Design review of a minibinder against a bacterial WhiB family transcriptional regulator

Target, a WhiB family transcriptional regulator: MTGEIPCVAGTADMWFSDVPADVDRARGLCMGCPLRRECLVGALERQETCGVWGGELFLGGLPVPAPKRNGRPPKDAAVLEERLHRQMTRRIDEVLQSA

Starting design, a 93-residue minibinder: HPMSYEEFSKKLEEVIEKFKKALAEGDDEAMKVFRDEAVLLVKDIAEYFKDDNPILRELASNLLRDVEKNGGMSPAAFLHHLYLILAVLKANQ

Predicted structure:
Amino acid sequence: MTGEIPCVAGTADMWFSDVPADVDRARGLCMGCPLRRECLVGALERQETCGVWGGELFLGGLPVPAPKRNGRPPKDAAVLEERLHRQMTRRIDEVLQSA
Amino acid sequence: HPMSYEEFSKKLEEVIEKFKKALAEGDDEAMKVFRDEAVLLVKDIAEYFKDDNPILRELASNLLRDVEKNGGMSPAAFLHHLYLILAVLKANQ
């Protein structure tokens, strides 16, 4: 079956969840999606305000590296967030360069 | 003349914009009207390209199934699905 498009093969609710585990699972599933590139490019162009599109979480019109955390940030939150942001930027750049 | 991927893309974009406007305005009756319009258009797209584009056939089949079961789809999931179909149409223009 060539149509392994995860967000429509099962429950779509996970792609629109703000629960970190759901976001991580949705991102992982999107990495194998045959439409990942087109989905991500479209979401960037439309400035999607929420949801996981092409493997990236969108908040307020922009991709973000992680969902908003509840509670007080840990001591090393800035270092982790910078790494996640670089990884996200690299993934997006790779998609856009292959366009 | 025969319909093209570009012509279907434009039609789908139009119905998406109508549905998004209805959603932003909280107009439940308009959302239902444009949801039904979008479903009919997706059926047309799937039938027209059924032999040429198996990804479109699968996306349309999944949308039609999900719309009818478990009380339907949330507006966000419905839009997401339509944008996947649009992405495939645009990639084939």

The binder meets the target with its third and fourth helices. On helix 3, Ile55, Leu59 and Asn62 cover a nonpolar patch formed by target Ile5, Val8 and Leu35. Helix 4 shares that patch and extends across target Cys7, Phe16, Trp53, Glu38, Cys39 and Arg46. All structures and outcomes here come from computational prediction and assessment of the interface, not from measurement. Each variant edits the incumbent, the best binder design so far, and replaces it only by ranking higher.

Changing tyrosine 83 to asparagine, on helix 4, decreases predicted affinity. The tyrosine lies against target Arg46 and Trp53, whereas the variant cannot be placed reliably on the target. A short amide probably cannot replace the broad face that a ring offers those side chains.

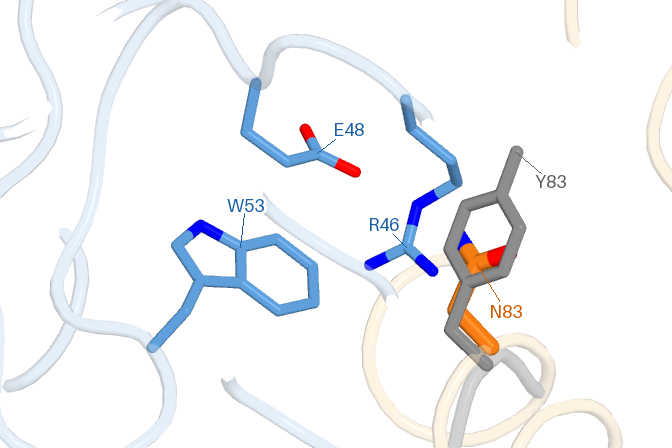
Tyrosine 83 to asparagine, with the old side chain in gray, the new one in orange, and target Arg46, Glu48 and Trp53 in blue. Here and below, any dashes link polar atoms that lie close in one sampled model; a bond that most other predictions lack is treated as absent in the text.

Isoleucine 55 to leucine, on helix 3, leaves the ranking about the same. The leucine keeps the contact with target Leu35 and also reaches Ile5, but this exchange of similar nonpolar side chains brings no clear advantage. The incumbent keeps Ile55.

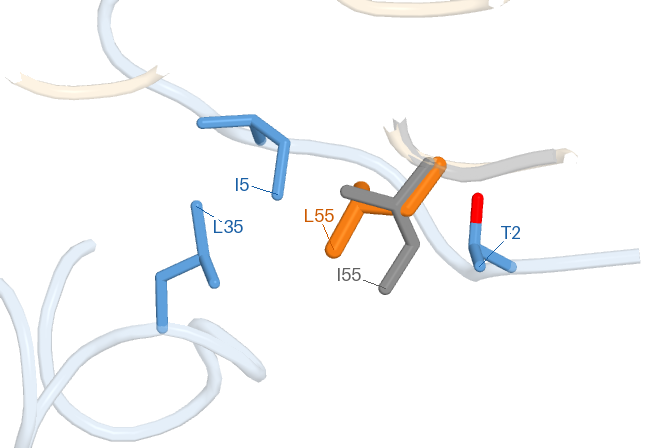
Isoleucine 55 to leucine, beside target Thr2, Ile5 and Leu35.

A variant combining leucine 59 to tyrosine on helix 3 with alanine 77 to valine on helix 4 ranks far lower. Binder Leu59 rests on target Ile5 and Val8, while binder Ala77 only grazes target Ala12 and Phe16. With both replaced, no dependable binding arrangement emerges, and this variant alone cannot apportion the loss.

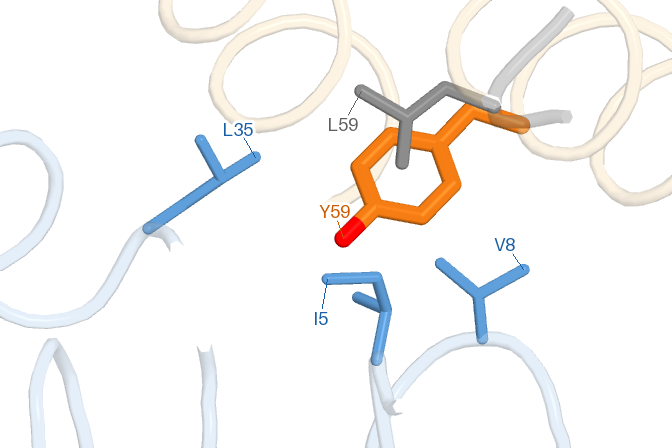
Leucine 59 to tyrosine, with target Ile5, Val8 and Leu35.

Leucine 59 to phenylalanine, made alone, sharply decreases predicted affinity. The binder's placement again becomes uncertain. Since phenylalanine is also hydrophobic, the likely problem is shape, with a rigid ring fitting poorly where leucine meets target Ile5 and Val8.

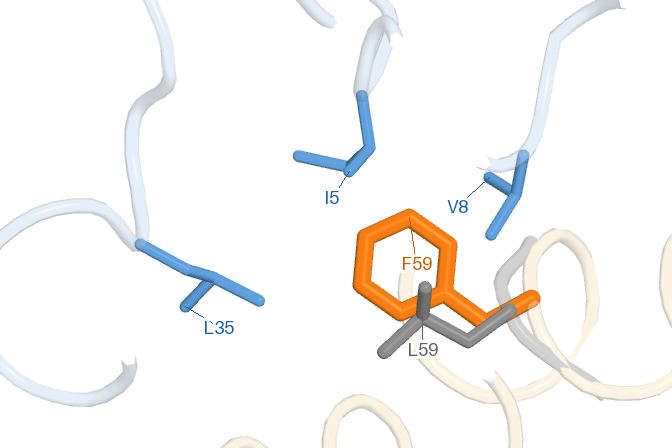
Leucine 59 to phenylalanine, near target Ile5, Val8 and Leu35.

With leucine 59 to glutamate, the design ranks far lower. There is no trustworthy model of the new contacts, but burying a carboxylate against target Ile5 and Val8 would strip away its water without supplying a polar partner.

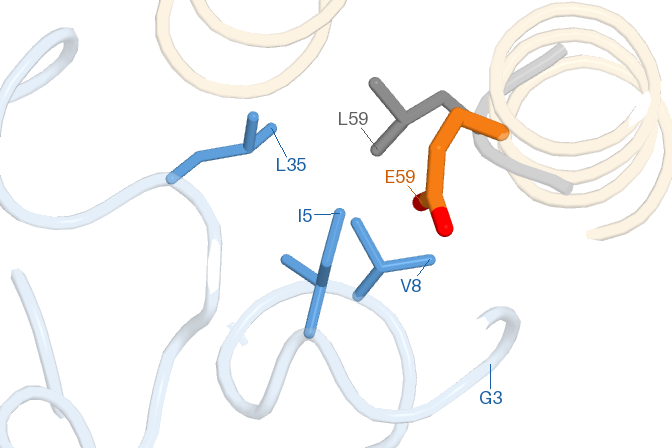
Leucine 59 to glutamate, among target Gly3, Ile5, Val8 and Leu35.

Alanine 77 to arginine and histidine 81 to phenylalanine, both on helix 4, together increase predicted affinity. Where the alanine hardly reaches the target, Arg77 hydrogen bonds to the backbone of target Cys7 and leans on Ala12. Binder Phe81 covers target Val8 as the histidine does, but with a less polar ring. Either edit could account for the gain, which comes despite binder Ala76 losing contact with target Phe16. Both are carried forward.

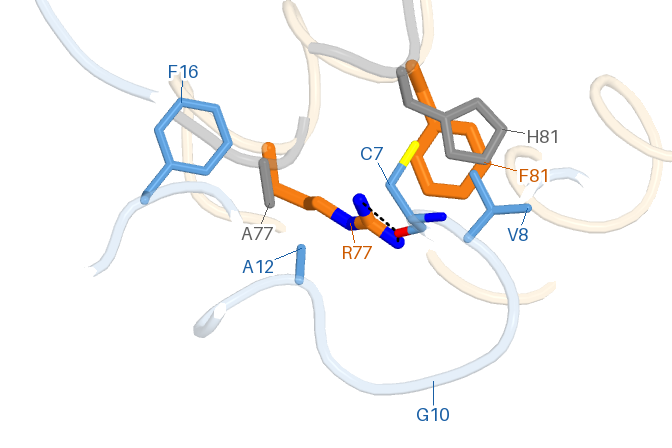
Alanine 77 to arginine and histidine 81 to phenylalanine, with target Cys7, Val8, Ala12 and Phe16.

Pairing histidine 80 to serine with leucine 84 to valine, on helix 4, gives a variant that ranks lower. Ser80 keeps the histidine's contacts with target Phe16 and Trp53 but loses Cys7. Position 84 shifts from target Cys7, its partner in this incumbent, to Val8, and binder Glu58 picks up target Thr2. The smaller side chains may leave the surface around target Cys7 underfilled, though their effects cannot be separated.

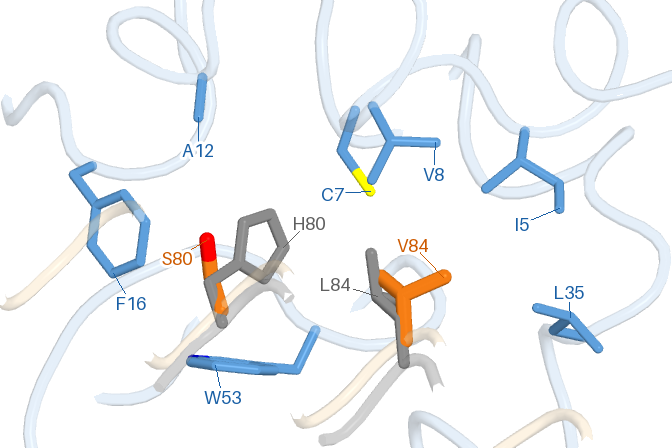
Histidine 80 to serine and leucine 84 to valine, with target Cys7, Val8, Phe16, Leu35 and Trp53.

Leucine 59 to glycine causes a large decrease in predicted affinity. Nothing remains of the side chain that covers target Ile5 and Val8, and the prediction settles on no convincing complex. Glycine may also weaken helix 3 by making its backbone more flexible.

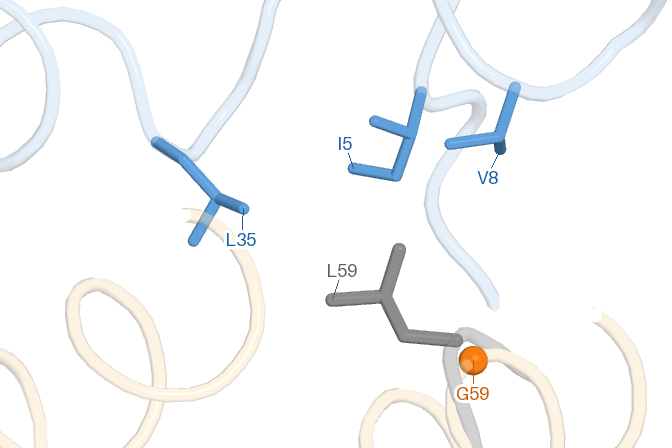
Leucine 59 to glycine, laid onto the earlier design's pose beside target Ile5, Val8 and Leu35.

The variant with histidine 80 to tryptophan ranks lower. The larger ring retains target Cys7, Phe16 and Trp53 and adds Trp15, so the contacts alone do not explain the result. A rigid indole may be awkward to accommodate among these aromatic residues even while touching more of them.

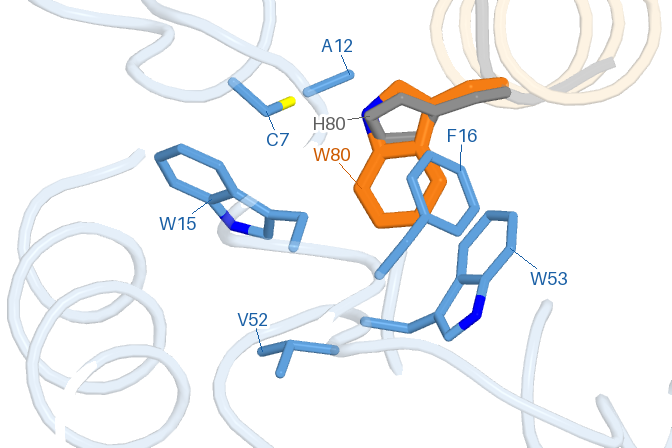
Histidine 80 to tryptophan, among target Cys7, Trp15, Phe16 and Trp53.

Alanine 87 to isoleucine, on helix 4, increases predicted affinity. The alanine touches target Glu38, and the isoleucine extends to Cys39 as well, plausibly filling spare room against that target helix. Elsewhere, binder Glu58, Ala76 and Leu84 gain contact with target Ile5, Phe16 and Leu35 respectively, while binder Leu84 leaves target Cys7 and binder Ala91 leaves target Glu38. Some of the benefit may therefore come from the whole interface settling differently. Ile87 joins the incumbent.

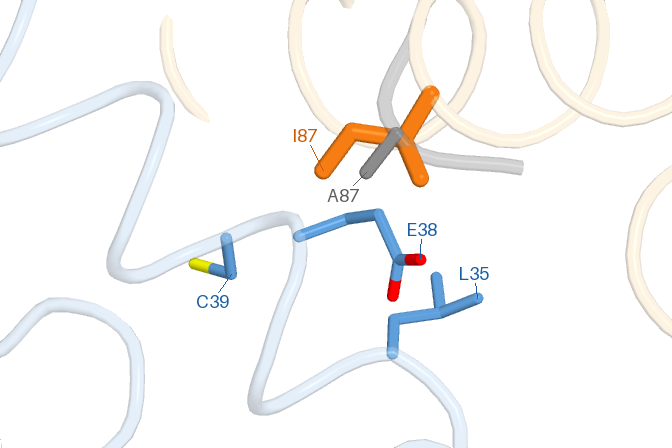
Alanine 87 to isoleucine, beside target Leu35, Glu38 and Cys39.

Editing leucine 84 to alanine ranks the design far lower. The leucine sits against target Leu35, which the alanine scarcely reaches. Binder Ile55 also loses target Ile5 and Pro34, and binder Glu58 loses its packing against target Ile5. New polar contacts do not compensate: binder His80 hydrogen bonds to the backbone of target Val52, and binder Lys20 forms a salt bridge with target Glu48, though it also nears the similarly charged Arg46. Leucine's bulk seems to help seat both helices.

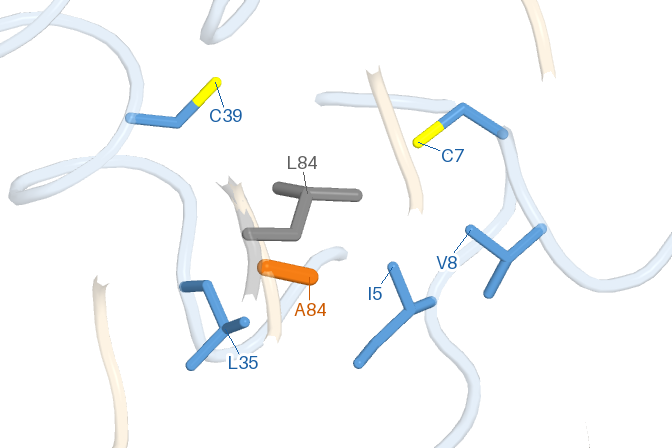
Leucine 84 to alanine, with target Ile5, Cys7, Val8, Leu35 and Cys39.

When isoleucine 55 to tyrosine accompanies leucine 84 to tryptophan, predicted affinity decreases greatly. Both original residues touch target Leu35, and binder Ile55 also meets target Ile5 and Pro34. The variant has no well-defined position on the target. Large rings may crowd this shared patch, but neither edit is tested alone.

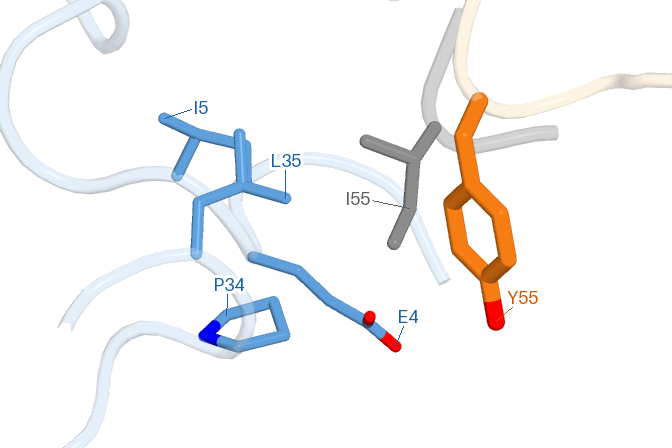
Isoleucine 55 to tyrosine, laid onto the earlier design's pose near target Glu4, Ile5, Pro34 and Leu35.

Isoleucine 55 to serine together with tyrosine 83 to leucine ranks far lower. Of the isoleucine's contacts with target Ile5, Pro34 and Leu35, serine retains only a faint touch on Ile5. Binder Leu83 still meets target Arg46 and Trp53, though without a ring. Binder Ala76 and Leu84 also lose target Phe16 and Leu35 respectively. Reduced packing at either edited position could be responsible.

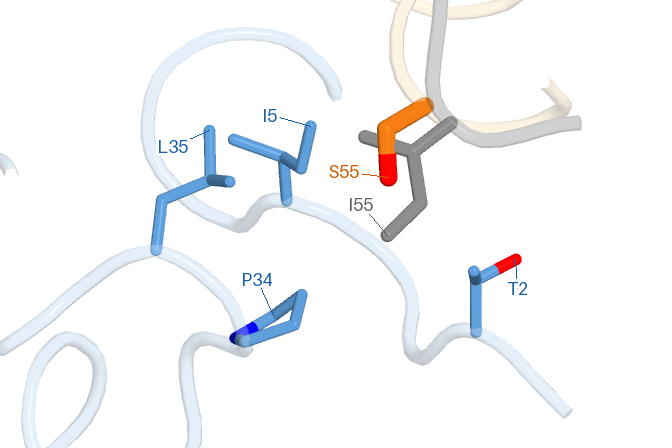
Isoleucine 55 to serine, with target Thr2, Ile5, Pro34 and Leu35.

Asparagine 62 to aspartate, on helix 3, decreases predicted affinity. Close contact with target Val8 becomes marginal, and binder Ile55 and Glu58 lose their packing against target Ile5, with Ile55 also leaving target Pro34. Aspartate is similar in size, so its charge beside a nonpolar residue, or its lack of a side-chain hydrogen bond donor, is the likelier cause.

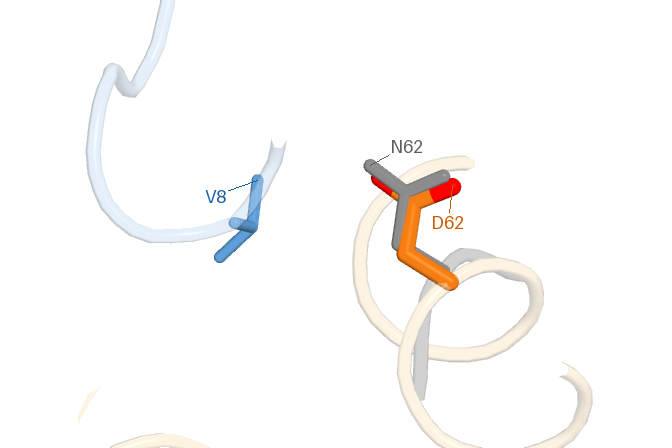
Asparagine 62 to aspartate, next to target Val8.

A variant carrying glutamate 58 to arginine, also on helix 3, ranks lower. The glutamate hydrogen bonds to the backbone of target Gly3, Glu4 and Ile5 and nestles against that loop. Arginine trades this for a salt bridge with target Glu4, and binder Ile55 loses target Ile5 and Pro34. Holding the loop by its backbone appears to be worth more than pairing with its charge.

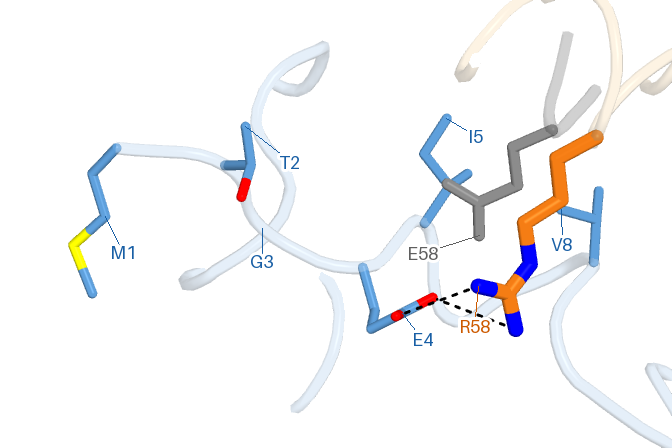
Glutamate 58 to arginine, alongside target Gly3, Glu4 and Ile5.

With valine 88 to isoleucine, on helix 4, predicted affinity decreases. Either side chain contacts target Leu35, but in the variant binder Ile55 parts from target Pro34 and binder Glu58 no longer packs against target Ile5. The extra carbon may nudge neighboring helix 3 out of place.

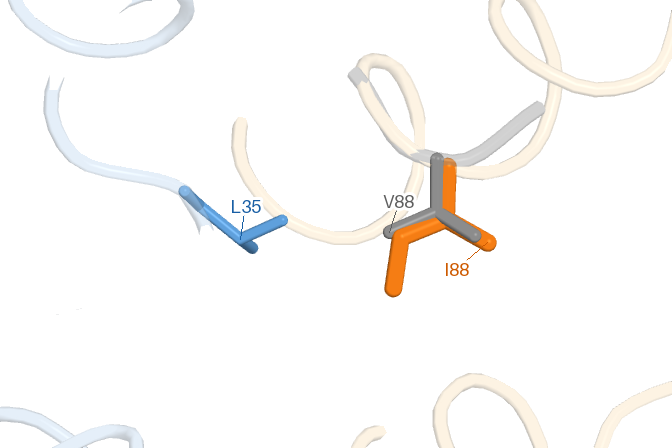
Valine 88 to isoleucine, beside target Leu35.

Isoleucine 87 to tyrosine ranks far lower. The tyrosine keeps target Glu38 and Cys39 and adds a hydrogen bond to Arg46, yet binder Ile55 loses target Ile5 and Pro34, and binder Glu58 loses packing against target Ile5. Position 87 seems to have room for more than alanine, but not for a long ring without disturbing the rest of the interface.

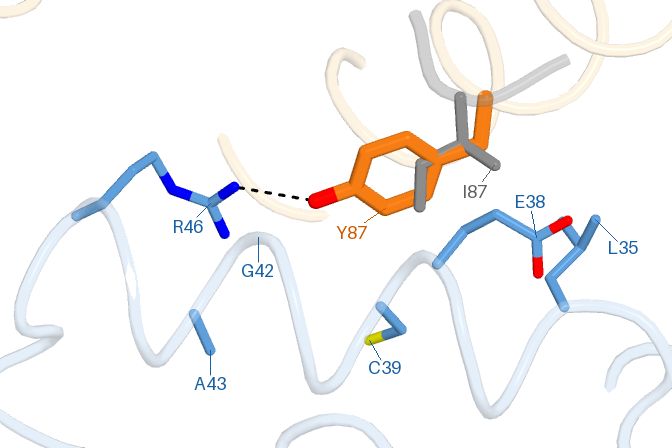
Isoleucine 87 to tyrosine, with target Glu38, Cys39, Gly42, Ala43 and Arg46.

Changing histidine 80 to methionine increases predicted affinity. Its target partners remain Cys7, Phe16 and Trp53, so the gain probably reflects a better fit to the same surface. Methionine is nonpolar and flexible, and may conform to this sulfur-containing, aromatic cluster better than a rigid histidine or tryptophan. Met80 is carried forward.

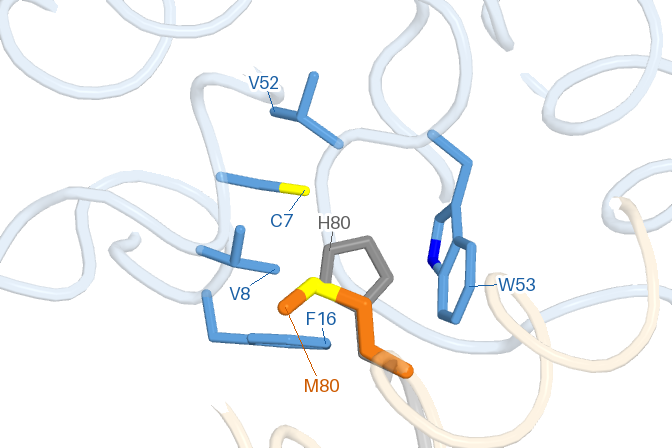
Histidine 80 to methionine, among target Cys7, Phe16 and Trp53.

Lysine 20 to arginine on helix 1, combined with tyrosine 83 to asparagine, ranks far lower. The lysine has no consistent target partner, whereas Arg20 brings its positive charge close to target Arg46. Binder Asn83 keeps target Arg46 but loses Trp53, and binder Leu84 loses target Leu35. The earlier result for asparagine alone suggests that removing the ring contributes, and charge repulsion may add to the cost.

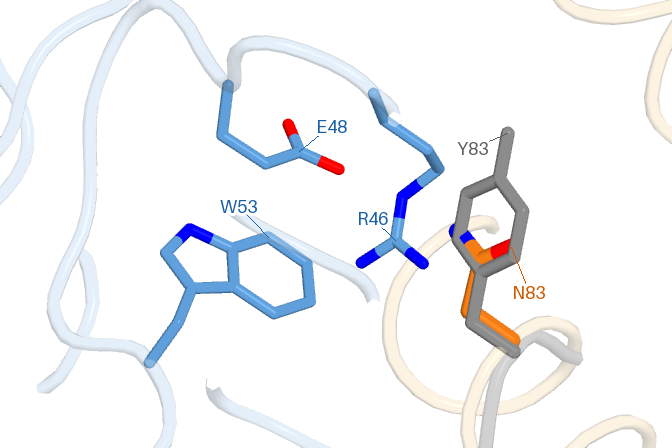
Tyrosine 83 to asparagine, near target Arg46, Glu48 and Trp53.

The best design overall carries alanine 77 to arginine, histidine 80 to methionine, histidine 81 to phenylalanine and alanine 87 to isoleucine, all on helix 4. It ranks far higher than the starting design, and its interface is predicted with confidence.

Final design: HPMSYEEFSKKLEEVIEKFKKALAEGDDEAMKVFRDEAVLLVKDIAEYFKDDNPILRELASNLLRDVEKNGGMSPARFLMFLYLILIVLKANQ

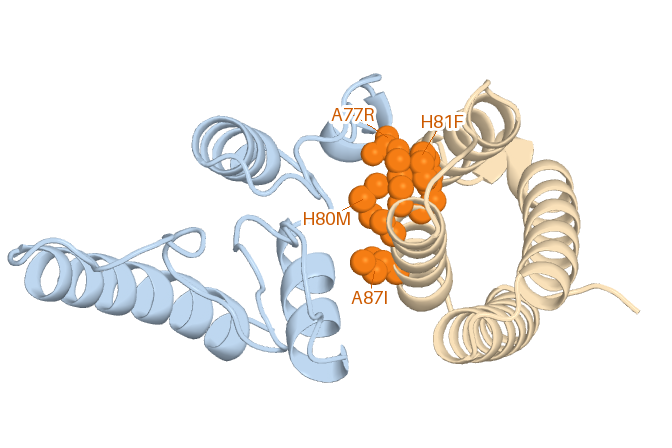
The final complex, with the target in pale blue, the binder in pale orange and the side chains that differ from the start as orange spheres.

Against target Ile5, Val8, Pro34 and Leu35, the predictions favor closely fitted aliphatic side chains: isoleucine or leucine at binder position 55, leucine at 59 and 84, and valine at 88. Along the rest of helix 4 they favor flexible, nonpolar Met80 against target Cys7, Phe16 and Trp53, aromatic Tyr83 against target Arg46 and Trp53, and medium-sized Ile87 against target Glu38 and Cys39.

The favored polar residues engage the target's backbone. In the final model, binder Glu58 hydrogen bonds to the main chain of target Ile5, binder Asn62 to that of target Val8, and binder Arg77 to that of target Cys7 while also forming a salt bridge with target Asp13. Support for Arg77 comes only in combination with binder Phe81, which covers target Val8.

The predictions argue against a ring, a negative charge or glycine at binder position 59, against shrinking 83 or 84, and against arginine at 58, aspartate at 62, tryptophan at 80, tyrosine at 87 and isoleucine at 88. A new hydrogen bond or salt bridge does not pay off in the variants where helix 3 loses its packing around target Ile5 and Pro34, so the favored approach is to improve the fit of helix 4 while keeping helix 3 seated.